# A nanobody against a bacterial acylphosphatase-like domain

The target, from a bacterial acylphosphatase-like domain-containing protein: MLQWNIYEISSQTHKLHGVKCRGRIRKFANQSQINLLTENASDIENVVRFAVLVDQDPSEIIDFIRSLFNDVKVTKVETNILNPVLSKLKINKDDRYEI

The starting nanobody, our binder: QVQLQESGGGLVQAGGSLRLSCAASGTILSKRPTGWYRQAPGKEREFVATIFRGGVTRYADSVKGRFTISRDNAKNTVYLQMNSLKPEDTAVYYCAVREPRERVDEPPKYYWGQGTQVTVSS

The predicted pose of the binder on its target:
Amino acid sequence: MLQWNIYEISSQTHKLHGVKCRGRIRKFANQSQINLLTENASDIENVVRFAVLVDQDPSEIIDFIRSLFNDVKVTKVETNILNPVLSKLKINKDDRYEI
Amino acid sequence: QVQLQESGGGLVQAGGSLRLSCAASGTILSKRPTGWYRQAPGKEREFVATIFRGGVTRYADSVKGRFTISRDNAKNTVYLQMNSLKPEDTAVYYCAVREPRERVDEPPKYYWGQGTQVTVSS
């Protein structure tokens, strides 16, 4: 069974919902061969969640996110989750996004 | 002690080309994002280009198609090839690499070079 770590990202100065944040993150992950799940949080305004496998280093994803949104705060919120509740996340076609 | 040394700046006519180099000691550039930033007189420092550990590159819109970032891991050096230069590209160009961090959720810090002047005359 795959295990996941889940992170939340937030910003005081940038809108993260409705600006293709998830799609850009997913496209970067695919190009970097990183397994990733992502969602807009439905319970917290202007928060995006992403999950990476516990054996993958999330630092490159975080660096990419900060290159888009320079004031992003990142928090690890869950560890070693067998079935992440990011059920709104899916592997998606990323050809519509620009990095 | 980490040192980043930029070189390759100078005076060039509009439409010309320059290649900037950033040689590093005390850190390995291929392990972390390395990039170029620039600062024109009276303006804030702005992003130009980044190369990520996996080799993916990202550019500011103002330089896409004209500038190319690349990395030579054996020389621990990052390059910025600048083509079709415009007077608006005149600035001090800085190399930066992210510091190592123990926890990936910590705020990033960067090592910065001293900068190299690029002047594009019309």

The site centres on a helical stretch of the target from P58 to L68, which offers acidic E60 and D63, greasy I62, F64 and L68, and basic R66. Around it lie target Y7, R24, F28, Q31, S32, D57, V74, E98 and I99. The binder approaches mainly through its CDR2 and CDR3 loops. Numbering is sequential along each chain and follows no antibody scheme.

Every structure and binding outcome here is computed, and none is measured. Each variant is built on the working design, the best so far, and compared with it.

## The two sides of the contact

In CDR2, binder V56 rests against target F28 and Q31. In CDR3, V104 lies on target P58, S59 and I62, and E106 has a backbone hydrogen bond with target R66. How does V56A/V104I/E106T compare with the starting design on predicted binding?

It falls far behind. The model cannot place it reliably, so there are no new contacts to read. Alanine may leave a gap beside target F28, but any of the three mutations could be responsible.

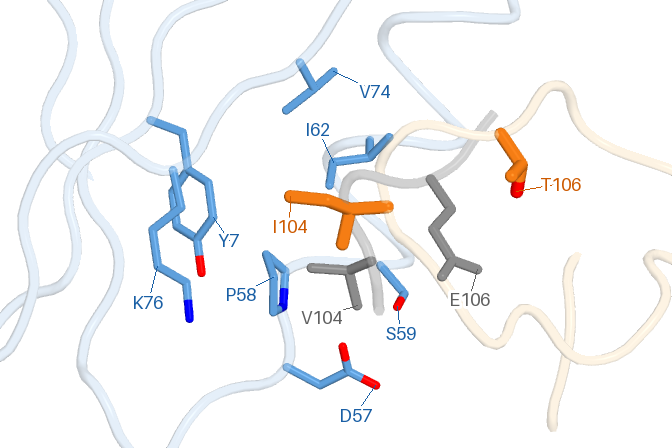
V104I and E106T near target P58, S59 and I62, with old side chains gray, new ones orange and target residues blue. In every panel, a dashed line is a polar contact in that particular model; the text goes by what most predictions agree on, which may be fewer bonds.

Binder F52 nestles among target F28, E60, D63 and F64, while P108 leans on target R66 and V104 covers the start of that helix. What does F52L/V104T/P108L do to the computed favourability of binding?

It drops sharply, again without a trustworthy pose. The variant gives up an aromatic ring, a wholly nonpolar valine and a rigid proline at once, and we cannot separate their costs.

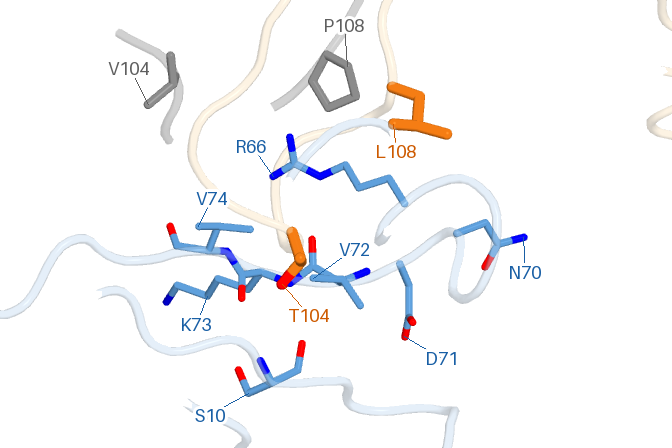
V104T and P108L, overlaid on the earlier design's pose, near target R66 and V74.

## CDR3 beside target D63 and R66

Binder R101 forms a salt bridge with target D63 but sits near the like charge of target R66. Binder E102 has no lasting contact, and P107 only grazes R66. Would R101Y/E102K/P107G be expected to hold the target more firmly?

No, about as firmly as before, so it is not kept. Y101 lies against target S59, I62 and R66 and hydrogen-bonds to D63 and R66, while K102 and G107 add no contacts. The tyrosine may simply compensate for the lost salt bridge, or a floppier loop may cancel a gain.

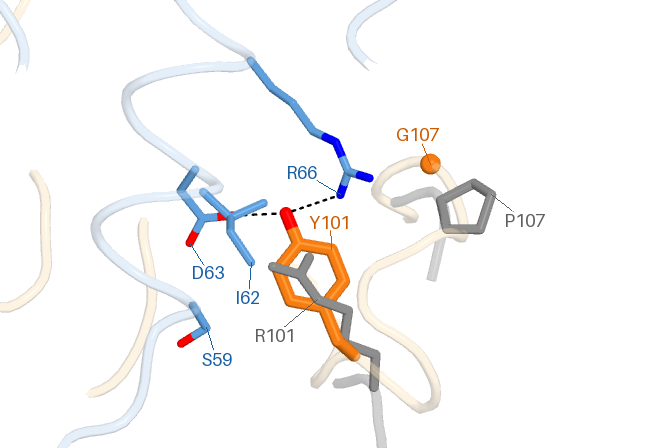
R101Y and P107G with target S59, I62, D63 and R66.

Now pair the replacement of R101 with a change at V104, the valine on target P58, S59 and I62. Where does R101Y/V104I stand in the predictions?

It comes out ahead and becomes the working design. Y101 again hydrogen-bonds to target D63 and R66, and an uncharged ring plausibly suits a spot between opposite charges. I104 touches target Y7 and I62 and gains a backbone hydrogen bond with R66. Both mutations have appeared in variants that bring no gain, so their company evidently matters.

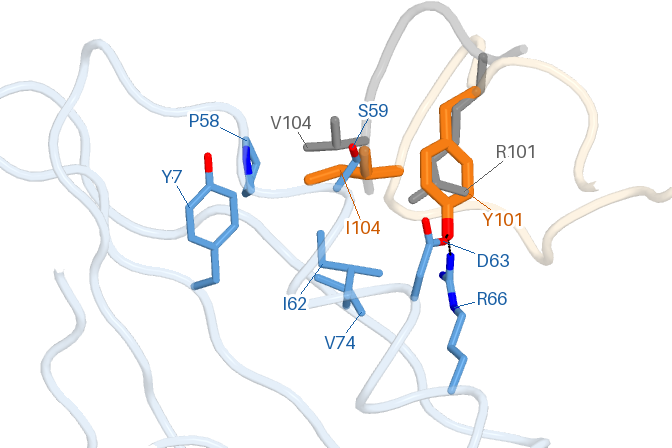
R101Y and V104I among target Y7, S59, I62, D63 and R66.

## CDR2 and the rim of the site

Binder G54 makes a backbone hydrogen bond with target E60. R32, in CDR1, has no regular partner, and D105 just brushes target V74. How is the modelled favourability of binding affected by R32N/G54A/D105S?

It goes up, and all three mutations enter the working design. A54 keeps the hydrogen bond and sets its methyl group against target S32. N32 stays out of contact, and S105 only skims target R66 and V74. Filling a small space with alanine is an appealing explanation, though it is not tested alone.

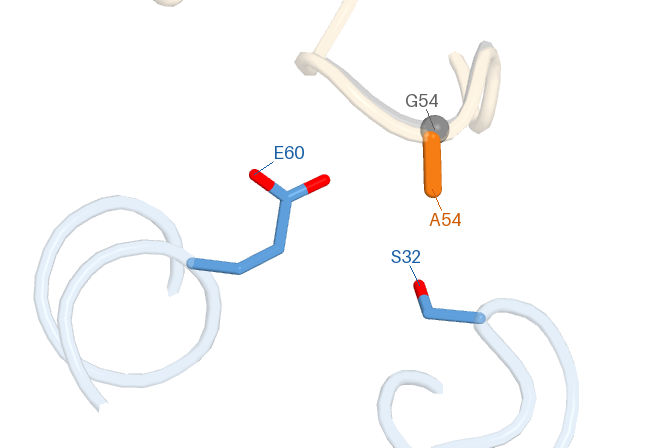
G54A with target S32 and E60.

Binder R58 stretches along target S67, L68 and I99 and hydrogen-bonds to the S67 backbone, despite the nearby positive charge of target R24. Y101 bonds to target D63 and R66. Would R58L/Y101G grip more tightly in the model?

No, far less tightly. L58 touches target F64 and L68 without the hydrogen bond, and G101 loses contact altogether. Binder R98 also gives up its salt bridge with target D63. New hydrogen bonds from binder R53 and R98 apparently cannot make up for weakening both loops.

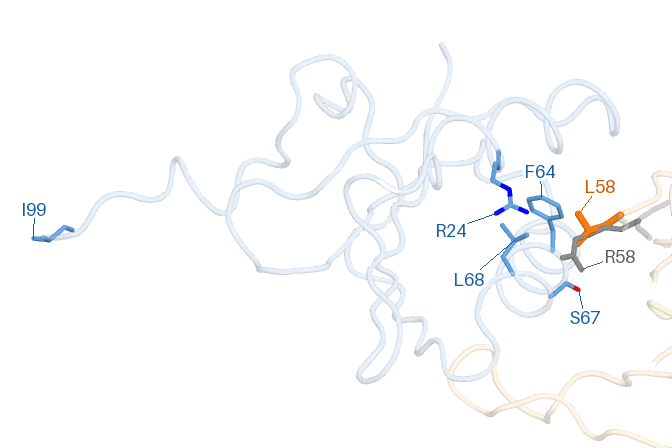
R58L near target R24, F64, S67, L68 and I99.

Take R58 again, with its bond to target S67, together with P108, which rests on target R66. How does R58Y/P108D measure up on predicted binding?

It trails badly, and no dependable pose emerges. An aspartate near a target arginine sounds attractive, but losing proline may loosen the loop, and tyrosine may fit poorly where a flexible arginine lay. Without contacts, these remain guesses.

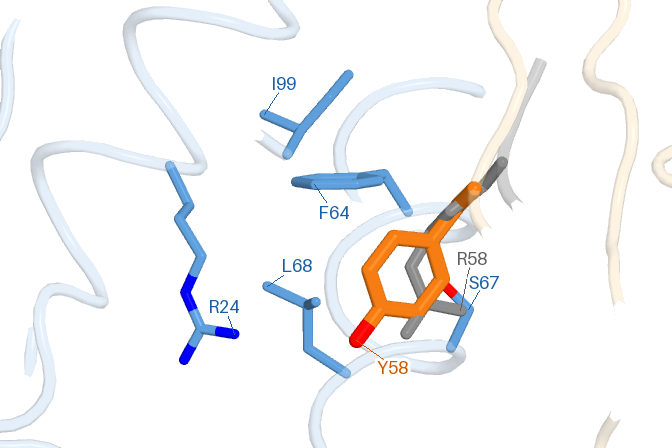
R58Y near target R24, F64, S67, L68 and I99.

Binder F52 now sits against target F28, D63 and F64, while S105 lies at the fringe near target R66 and V74. Which way does F52Y/S105G move the computed favourability of binding?

It goes down. Y52 touches target F28 and E60 but leaves D63 and F64, and G105 stays peripheral. Binder A54 loses its bond with target E60, and R58 bonds to target S67 differently, no longer through that residue's backbone. The added hydroxyl may be nudging CDR2 out of a snug seat.

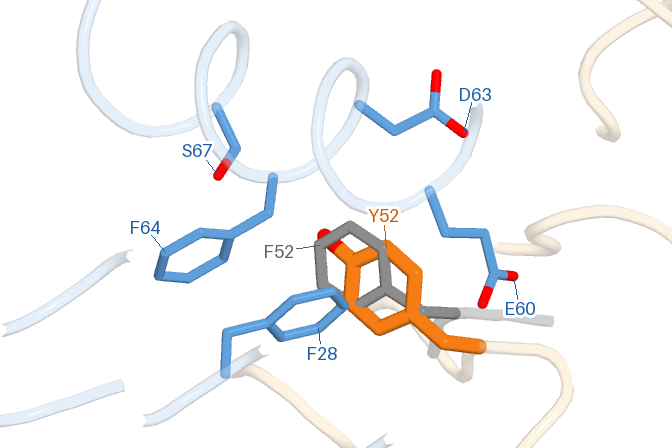
F52Y among target F28, E60, D63 and F64.

## The tip of CDR3

Binder I104 spans target Y7 and I62, and its neighbour S105 makes only glancing contact. Would I104V/S105D, which restores both starting residues, be predicted to hold on more firmly?

No, less firmly. V104 keeps target I62 and the backbone bond with R66 but no longer reaches Y7, while D105 remains at the edge. Binder V56 picks up target I99. Isoleucine's extra carbon probably helps, although the returning negative charge could also matter.

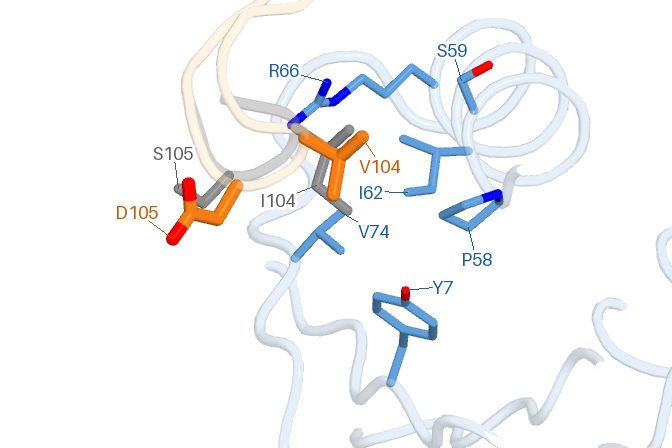
I104V and S105D near target Y7, I62, R66 and V74.

## Along CDR2, from target I99 to D57

Binder T57 only brushes target I99, beside R58 and its hold on target S67, L68 and I99. How does T57I/R58I compare with the working design in the model?

It is behind. I57 makes no lasting contact, and I58 touches target F64 and I99 with no bond to S67. Binder F52 adds a contact with target E60. Greasy side chains seem not to replace arginine's combination of reach and hydrogen bonding.

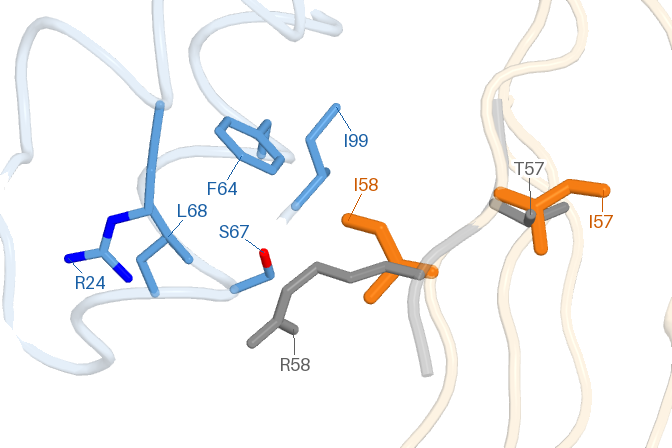
T57I and R58I near target F64, S67, L68 and I99.

Consider that lightly engaged T57 along with binder E106, whose bond with target R66 runs through the backbone. What happens to the predicted favourability of binding with T57D/E106L?

It is essentially unaffected, and the working design stays. D57 still grazes target I99, and L106 retains the backbone bond. Swapping a charged side chain for a greasy one can cost little when the main chain makes the contact.

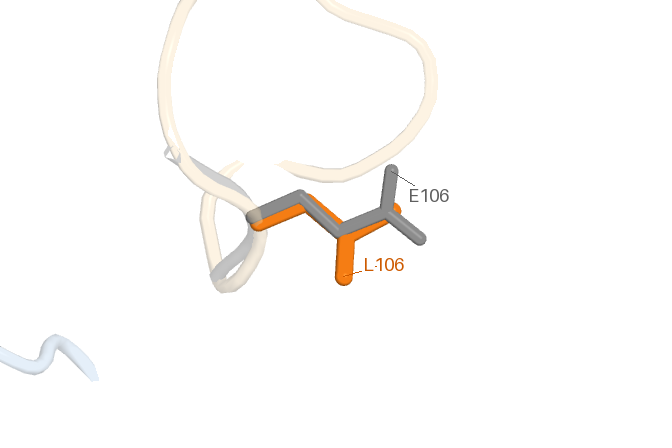
E106L, with no target residue close enough to be drawn.

Binder F52 and V56 share target F28, with F52 also meeting D63 and F64, and V56 meeting Q31 and S32. Add a change at E106, the backbone partner of target R66. Would F52M/V56T/E106L be expected to bind more firmly?

No, much less firmly. M52 keeps the same neighbours and L106 the same bond, but T56 retains only target F28. Since E106L is tolerated alongside T57D, suspicion falls on the CDR2 pair. Methionine may touch the same residues without matching a flat ring's fit, and threonine brings a hydroxyl to an aromatic patch.

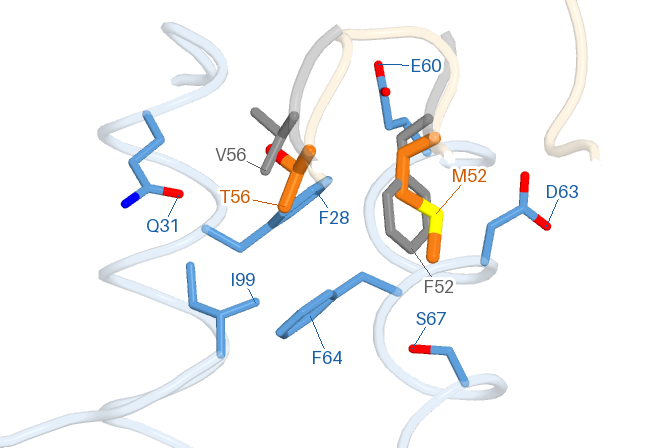
F52M and V56T near target F28, Q31, D63 and F64.

Binder E99 has no stable contact with the target, whereas R58 bonds to the backbone of target S67. Where does R58L/E99R land on predicted binding?

It lands behind the working design. L58 hardly reaches target S67, R99 finds no partner, and binder F52 gains target E60. Lost contacts at position 58 are the likelier cause, though the charge reversal could act indirectly.

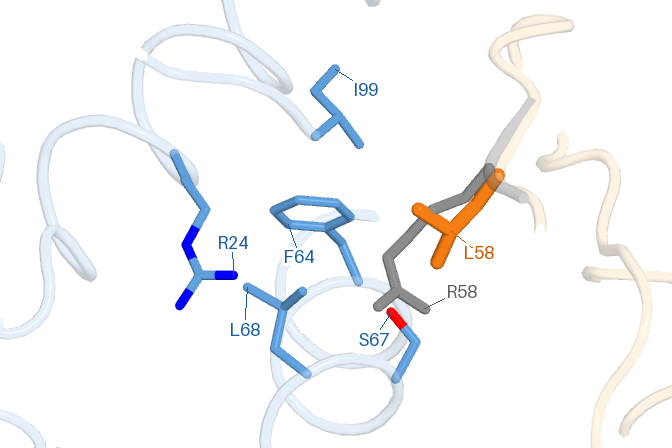
R58L beside target R24, F64, S67, L68 and I99.

Binder R53 has a salt bridge with target D57 and a backbone bond with E60. R58 lies along target S67, L68 and I99, and E102 is free of the target. How does the computed favourability of binding respond to R53L/R58L/E102K?

It falls. L53 rests on target E60 and keeps the backbone bond, but the salt bridge is gone. L58 touches only target S67, K102 stays unengaged, and binder A54 loses its bond with E60. Removing polar anchors at both ends of CDR2 probably outweighs the new contacts.

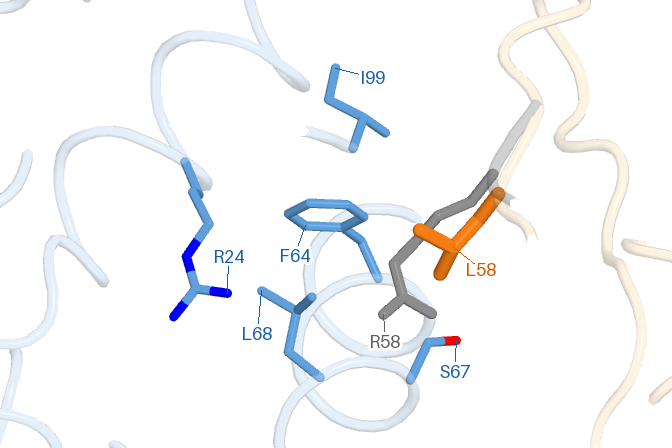
R58L with target S67 and its neighbours F64, L68 and I99.

## The acidic patch

Binder R53 pairs with target D57, while R98 in CDR3 lies against target D63 and pairs with it. Would R53N/R98A give a firmer hold in the model?

No, a weaker one. N53 keeps the backbone bond and touches target E60, but A98 makes no contact, and binder P108 slips off target R66. An added hydrogen bond from binder R58 to target S67 seems a poor exchange for the salt bridges.

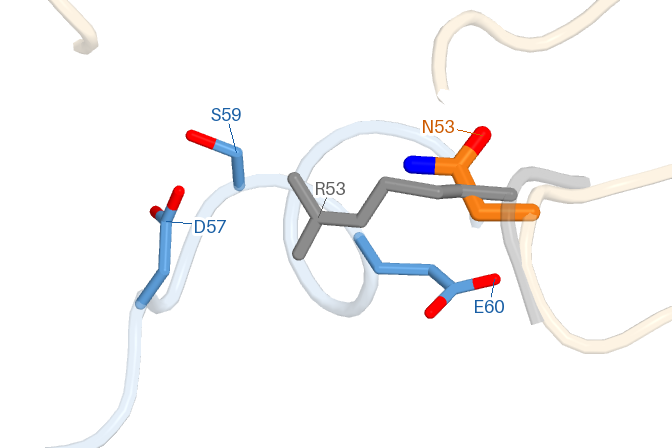
R53N with target D57, S59 and E60.

Binder R53 and A54 both make backbone bonds with target E60, with R53 also reaching D57 and A54 touching S32. P108 sits against target R66. How does R53S/A54L/P108E fare on predicted binding?

It is far behind. E108 does form a salt bridge with target R66, but S53 scarcely meets E60, and L54 touches E60 instead of S32. The backbone bonds and the D57 salt bridge are lost. Leucine may be too bulky for this turn, and one new charge pair apparently cannot repay the losses.

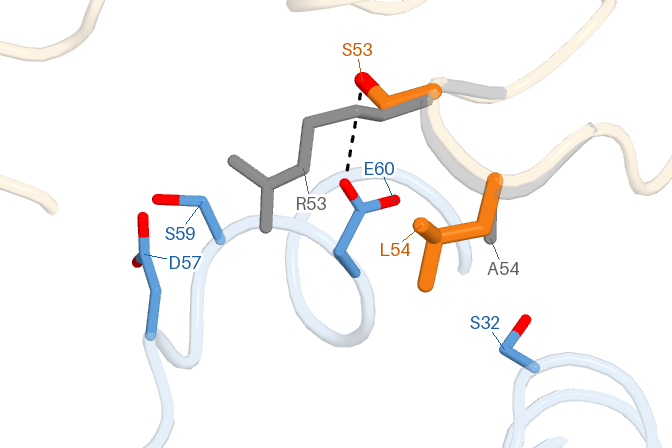
R53S and A54L near target S32, D57, S59 and E60.

## What this target wants from a binder

The best design carries R32N/G54A/R101Y/V104I/D105S: QVQLQESGGGLVQAGGSLRLSCAASGTILSKNPTGWYRQAPGKEREFVATIFRAGVTRYADSVKGRFTISRDNAKNTVYLQMNSLKPEDTAVYYCAVREPYERISEPPKYYWGQGTQVTVSS

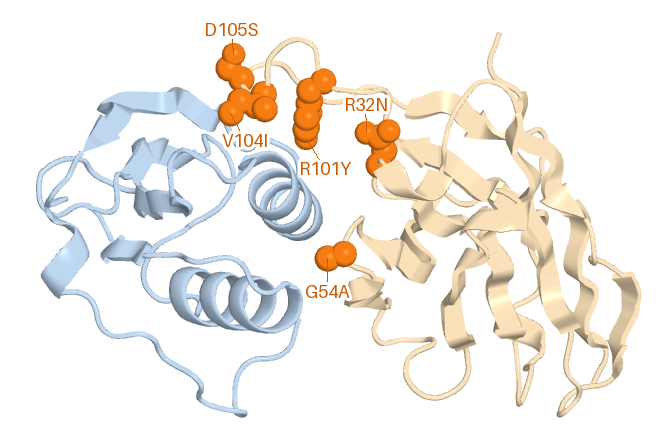
The whole final complex, with the target pale blue, the binder pale orange and side chains that differ from the start as orange spheres.

Its predicted binding is far better than that of the starting design, with moderate confidence in the modelled interface. Because mutations always come in groups, the preferences at single positions are inferences.

In CDR2, the predictions favor phenylalanine at 52 against target F28 and F64, valine at 56 beside it, and a small alanine at 54 near target S32. They favor arginines at binder 53 and 98 for target D57 and D63, and at 58 for its reach and its bond to target S67. Binder P33 also rests on target D63, and framework K64 pairs with target E98, though neither is varied.

In CDR3, they favor an uncharged, hydrogen-bonding tyrosine at 101 between target D63 and R66, together with isoleucine at 104 reaching target Y7 and I62, and proline at 108 against target R66. Binder positions 57 and 106 appear more forgiving.

The predictions argue against replacing the anchoring arginines, even R58 with its like-charged neighbour, and against changing the ring at 52, shrinking V56 or making it polar, putting bulk at 54, or giving up P108 for a charge pair.